Mutating a minibinder against a Haladaptatus DUF7344 protein

The target was a DUF7344 domain-containing protein from Haladaptatus, possibly a single domain of it.

Target sequence: MTSDELSKSSSTTRRDGDDQGTNRVSLNTLCDLLANAHRRHILLYLSERTRTTISREQLLDHLAEVSDGSHEDTHRRLAIQLQHVHLPKLADHGMLEYNETTHSISYNANSRVEKMLDVVRGVSSTKEK

Starting binder: SELELMIKIIKKIVEEPIERKALLILVREIDLEEIEELSDEEKKEKLKEVVNKKVDKGLKKKEKVEKLVDIVLELVELAYEEENN

All structures and outcomes here came from computer modelling, and none was verified by measurement.

Round 1 combined the binder mutations Lys8→Tyr and Ile9→Asn, and the predicted effect was strongly negative. Lys8 had formed a salt bridge with the target's Asp32 and a hydrogen bond with its Asn28, while Ile9 lay against target Leu27, Cys31 and Met116. The variant could not be placed reliably. Polar asparagine probably suited that hydrophobic patch poorly, though tyrosine may have contributed.

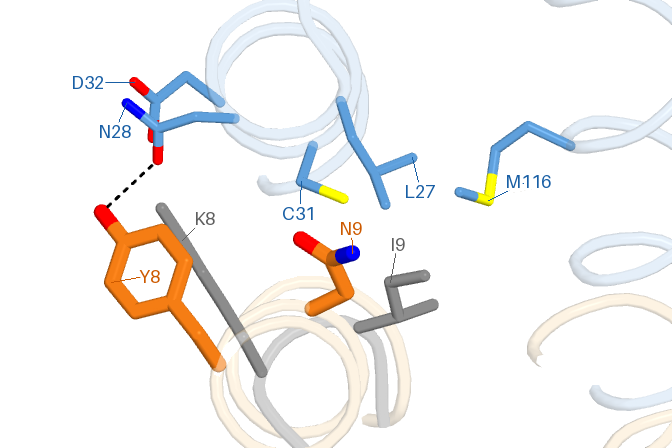
Lys8→Tyr and Ile9→Asn near target Leu27, Asn28, Cys31, Asp32 and Met116, with old side chains gray, new ones orange and target residues blue. The close-ups each come from a single predicted structure, whose polar contacts are dashed; the discussion ignores those that don't recur across predictions.

In round 2, Ile13→Pro with Leu75→Tyr was predicted to be severely damaging. Ile13 had touched the target's Leu34 and Met116, and Leu75 its Val119, but no dependable binding position emerged for the variant. Proline lacks the backbone hydrogen a helix uses, and tyrosine may have been too bulky.

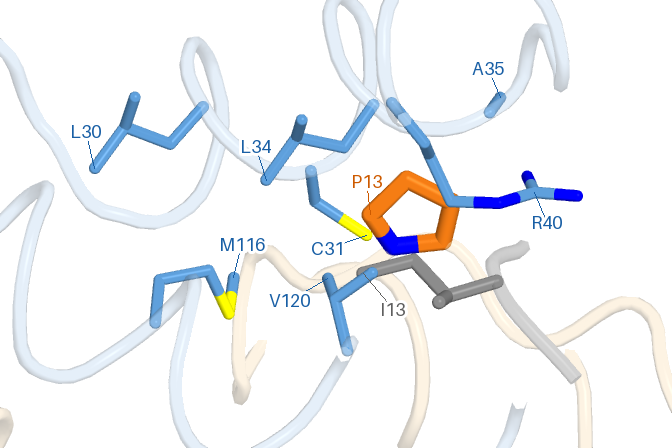
Ile13→Pro overlaid on the earlier design's pose, near target Leu34 and Met116.

Round 3 tried Ile13→Leu and Glu81→Lys, and predicted affinity was lower. Leu13 retained contact with target Leu34 but not Met116. At binder position 81, a salt bridge to the target's Lys115 gave way to neighbouring positive charges, a plausible source of repulsion.

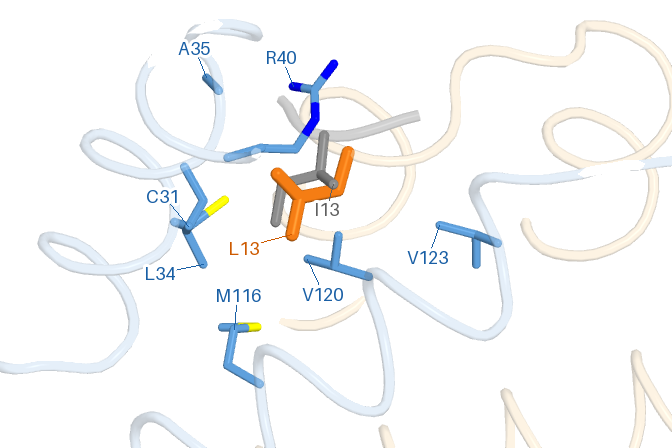
Ile13→Leu beside target Cys31, Leu34 and Met116.

The mutations of round 4, Glu77→Phe and Leu78→Ile, were predicted to diminish binding. Phe77 leaned on target Lys115, which the glutamate had only grazed, and Ile78 met target Leu27, Lys115 and Met116 just as leucine had. These contacts did not explain the decline, although removing an acid near a lysine could have mattered.

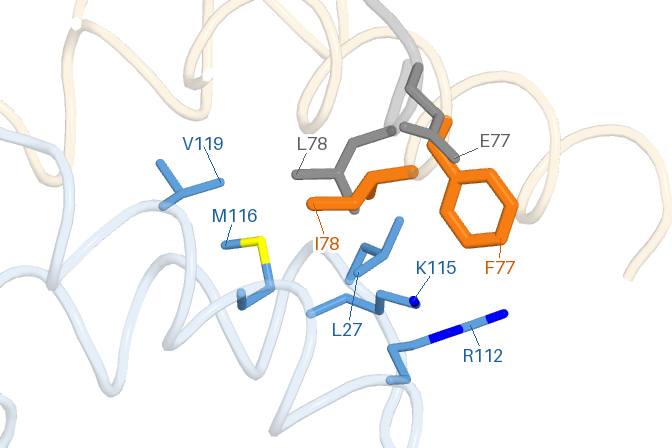
Glu77→Phe and Leu78→Ile facing target Leu27, Lys115 and Met116.

Round 5 paired Ile13→Pro with Leu23→Phe, which was predicted to diminish binding sharply. Leu23 had only brushed the target's Val123, and the new complex was too uncertain to interpret. Proline recurring in another large loss suggested that it disturbed the binder's first helix, but it was never tested alone.

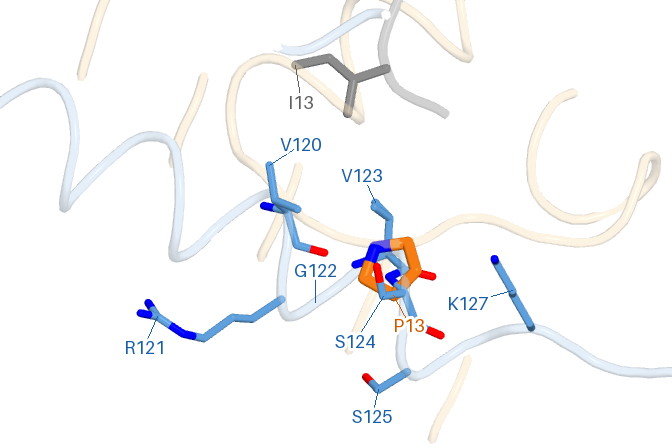
Ile13→Pro superimposed on the earlier design's pose, with target Val120, Gly122 and Val123 among the residues drawn.

For Ile9→Tyr and Leu78→Met, in round 6, predicted affinity was much lower. Tyr9 reached the same target residues as isoleucine, but Met78 and the binder's Leu5 both lost touch with target Leu27. Binder Glu19 also left target Val123. A large ring at position 9 may have pushed the surfaces apart, or flexible methionine may have fitted less snugly.

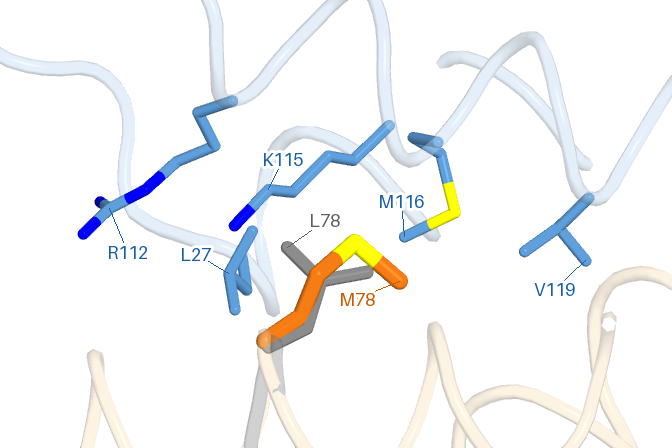
Leu78→Met near target Leu27, Lys115 and Met116, with the old binder overlaid on the new pose.

Round 7 brought Leu5→Tyr and Lys8→Met, a pair predicted to be advantageous. Tyr5 rested on target Leu27, as leucine had. Met8 gave up the salt bridge to target Asp32 and the hydrogen bond to Asn28, yet stayed against Asn28 and Cys31 and newly reached Leu27. Better hydrophobic coverage of Leu27 may have outweighed those polar bonds, which compete with water. This variant replaced the starting binder as the working design, carrying both mutations forward.

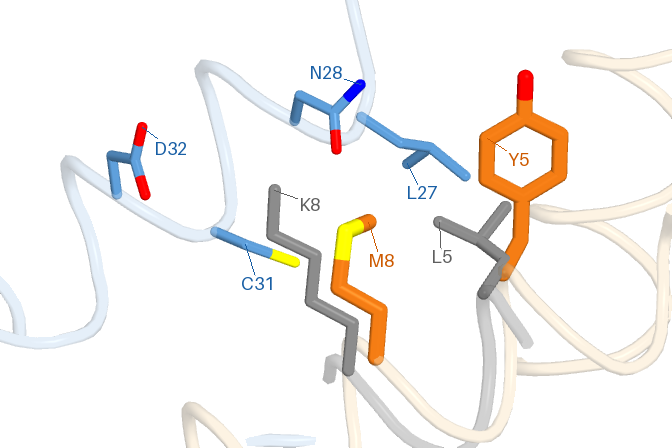
Leu5→Tyr and Lys8→Met alongside target Leu27, Asn28, Cys31 and Asp32.

In round 8, Ile9→Leu and Glu81→Arg were predicted to be highly damaging. Leu9 kept target Cys31 and Met116 but exchanged Leu27 for Leu34, while binder Met8 slipped off target Leu27 and Asn28. Arg81 put a positive charge beside target Lys115, where a salt bridge had been. Both the altered fit and repulsion were possible causes.

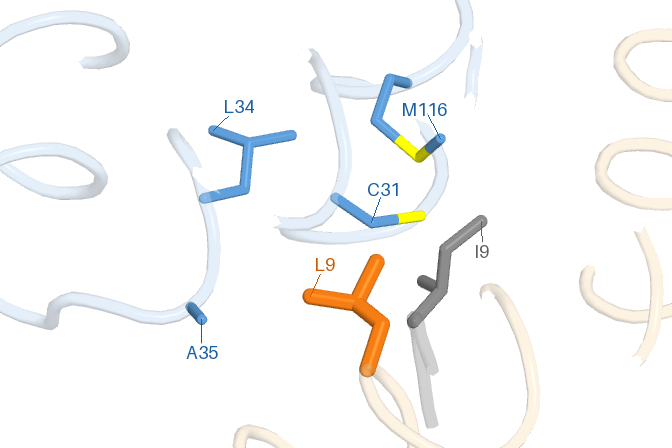
Ile9→Leu near target Cys31, Leu34 and Met116, with the old binder superimposed on the new pose.

Round 9 introduced Glu19→Asp and Glu81→Leu, with a negative predicted effect. The shorter Asp19 hydrogen-bonded to target Thr126 instead of lying against Val123. Leu81 touched target Lys115 but could not pair with its charge. Every replacement of Glu81 had accompanied a decline, suggesting that the acid was useful, though another mutation was always present.

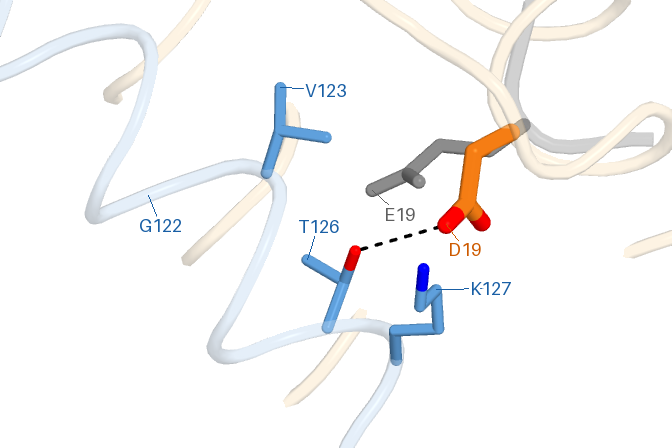
Glu19→Asp close to target Val123 and Thr126.

Glu74→Arg and Ala79→Ser, tested in round 10, were predicted to be damaging. Glu74 had sat near the target's like-charged Asp118, but Arg74 lay against Val119 instead of forming a salt bridge. Ser79 grazed target Leu27, whereas alanine had made no lasting contact. The binder also shifted, taking Tyr5 and Met8 off Leu27, which may have cost more than relieving the repulsion gained.

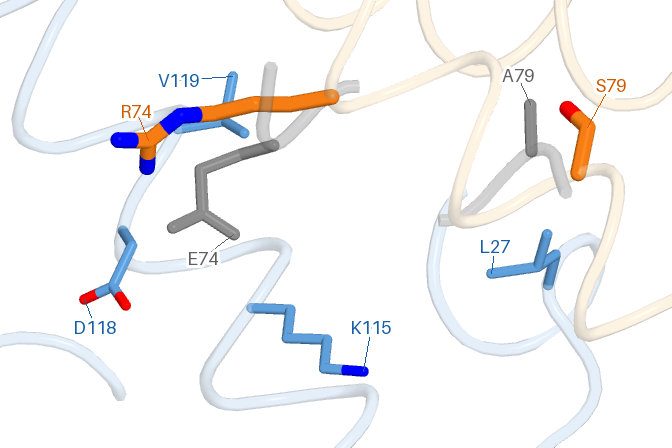
Glu74→Arg and Ala79→Ser with target Leu27, Asp118 and Val119.

With Glu19→Lys and Glu36→Leu in round 11, predicted affinity fell steeply. Glu19 had touched target Val123, Glu36 had no stable partner on the target, and the variant yielded no trustworthy complex. Reversing a charge at the interface may have hurt, but the cause remained unclear.

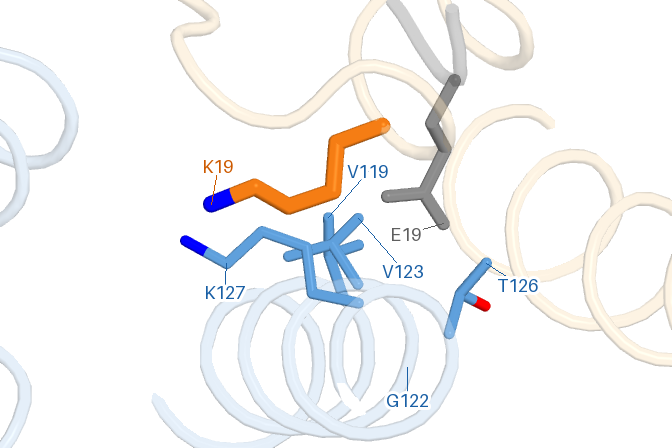
Glu19→Lys placed on the earlier design's pose, near target Val123, Thr126 and Lys127.

Round 12 tested Ile13→Leu with Leu75→Ile, and these were predicted to be tolerated, with little change. Leu13 touched target Leu34 and Met116, whereas isoleucine in the working design reached only Leu34. Ile75 preserved the contact with target Val119. Both sites seemed to accept similar aliphatic side chains, which pointed toward Glu81→Lys as the likelier problem in round 3. Neither mutation was kept.

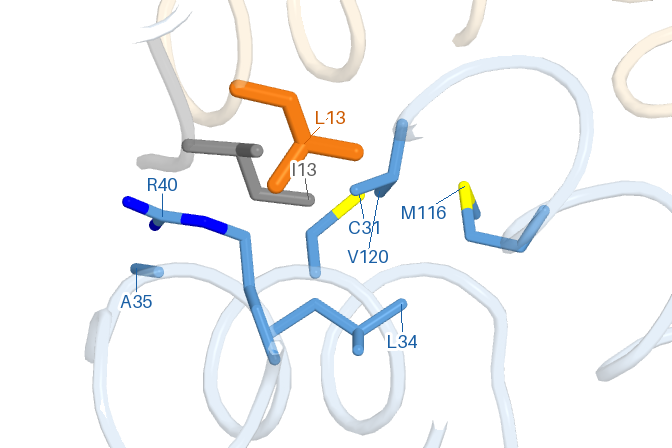
Ile13→Leu next to target Leu34 and Met116.

In round 13, Ile13→Val and Ile71→Val were predicted to boost binding. Val13 held on to target Leu34 and added Cys31, while Val71 retained target Gly122 and Val123 and added Val119. Each side chain was one carbon smaller, perhaps allowing the helices to settle closer, though their contributions could not be separated. Both were carried into the new working design.

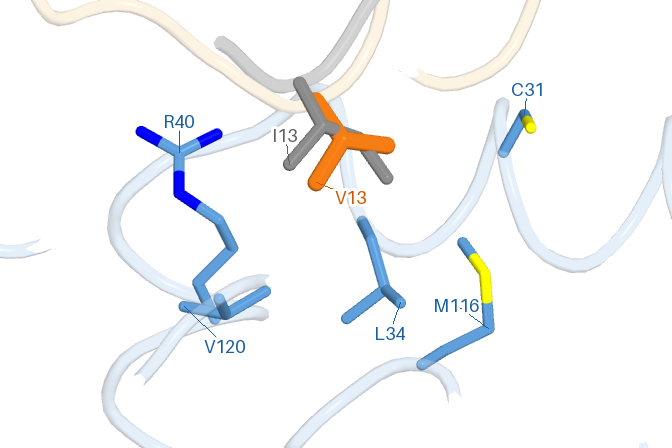
Ile13→Val beside target Cys31 and Leu34.

The predicted effect of Glu4→Gly and Asp40→Leu, in round 14, was strongly negative. Neither binder position had consistently touched the target, so lost contacts could not explain why the variant had no reliable placement. Glycine may have loosened the first helix, or leucine may have disturbed the binder's fold.

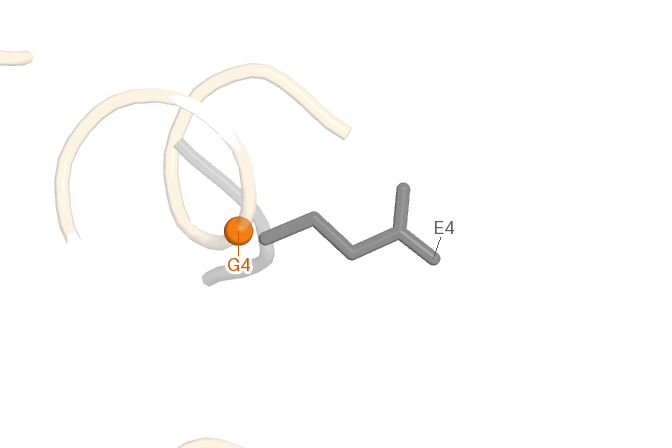
Glu4→Gly, with no target residue near enough to draw.

Round 15 made the mutations Ile35→Leu and Lys48→Arg, which were predicted to be essentially neutral. Neither position engaged the target steadily before or after, and both kept their chemical character. Binder Leu78 lost its contact with target Leu27 without an evident penalty. The working design was unchanged.

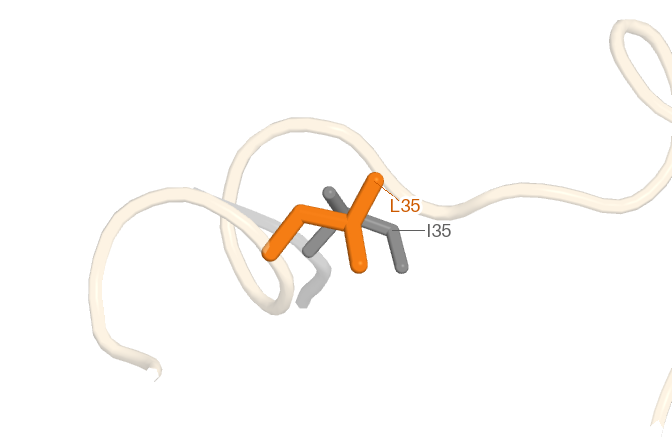
Ile35→Leu, too far from the target for any of its residues to appear.

In round 16, Glu15→Asp and Leu75→Ala were predicted to diminish binding greatly. Glu15 had lain along target Arg40 and formed a salt bridge with it, and Leu75 had covered target Val119. The variant's position was uncertain, but aspartate may have been too short to reach the arginine, and alanine too small to cover the valine. Neither was adopted.

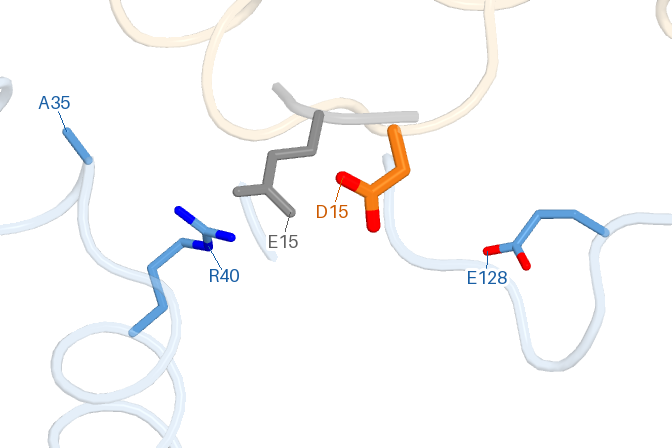
Glu15→Asp overlaid on the earlier design's pose, near target Ala35 and Arg40.

The best design overall came from round 13 and carried Leu5→Tyr, Lys8→Met, Ile13→Val and Ile71→Val. Its predicted affinity was higher than that of the starting binder, and its interface was modelled with confidence.

Final binder: SELEYMIMIIKKVVEEPIERKALLILVREIDLEEIEELSDEEKKEKLKEVVNKKVDKGLKKKEKVEKLVDVVLELVELAYEEENN

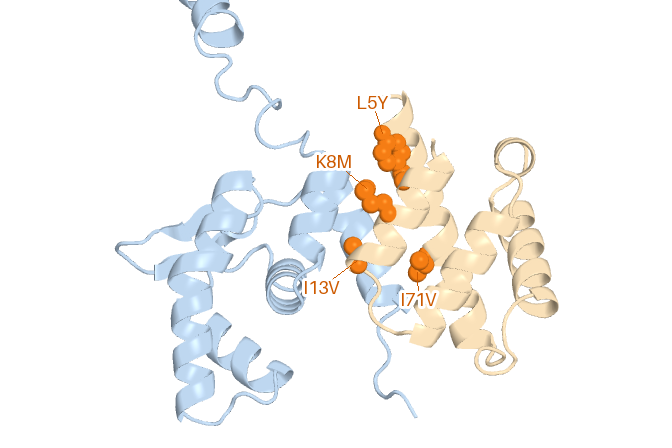
The final complex, with the target pale blue, the binder pale orange and side chains that differ from the start as orange spheres.

The predictions favored a closely fitted hydrophobic interface carried mainly by the binder's first and fifth helices. On the first, Tyr5, Met8 and Ile9 covered target Leu27, with Ile9 also reaching Cys31 and Met116, and a compact Val13 met Cys31 and Leu34. On the fifth, they favored a small Val71 against target Val119, Gly122 and Val123, leucine or isoleucine at 75 against Val119, and Leu78 against Leu27, Lys115 and Met116.

Around that core, the favored design paired binder Lys12 with target Asp32, Glu15 with Arg40, Glu77 with Lys115 and Glu82 with Arg112, and kept Glu19 against target Val123. Retaining Glu81 was also favored, although Glu77 held the salt bridge to Lys115 in the final model.

Since mutations always came in pairs, the warnings were inferences. The predictions argued against replacing binder Ile9, putting proline at 13, making position 75 tiny or aromatic, shortening Glu15 or Glu19, and placing positive charge near target Lys115. They also favored conservative choices away from the interface, where drastic substitutions could still be costly.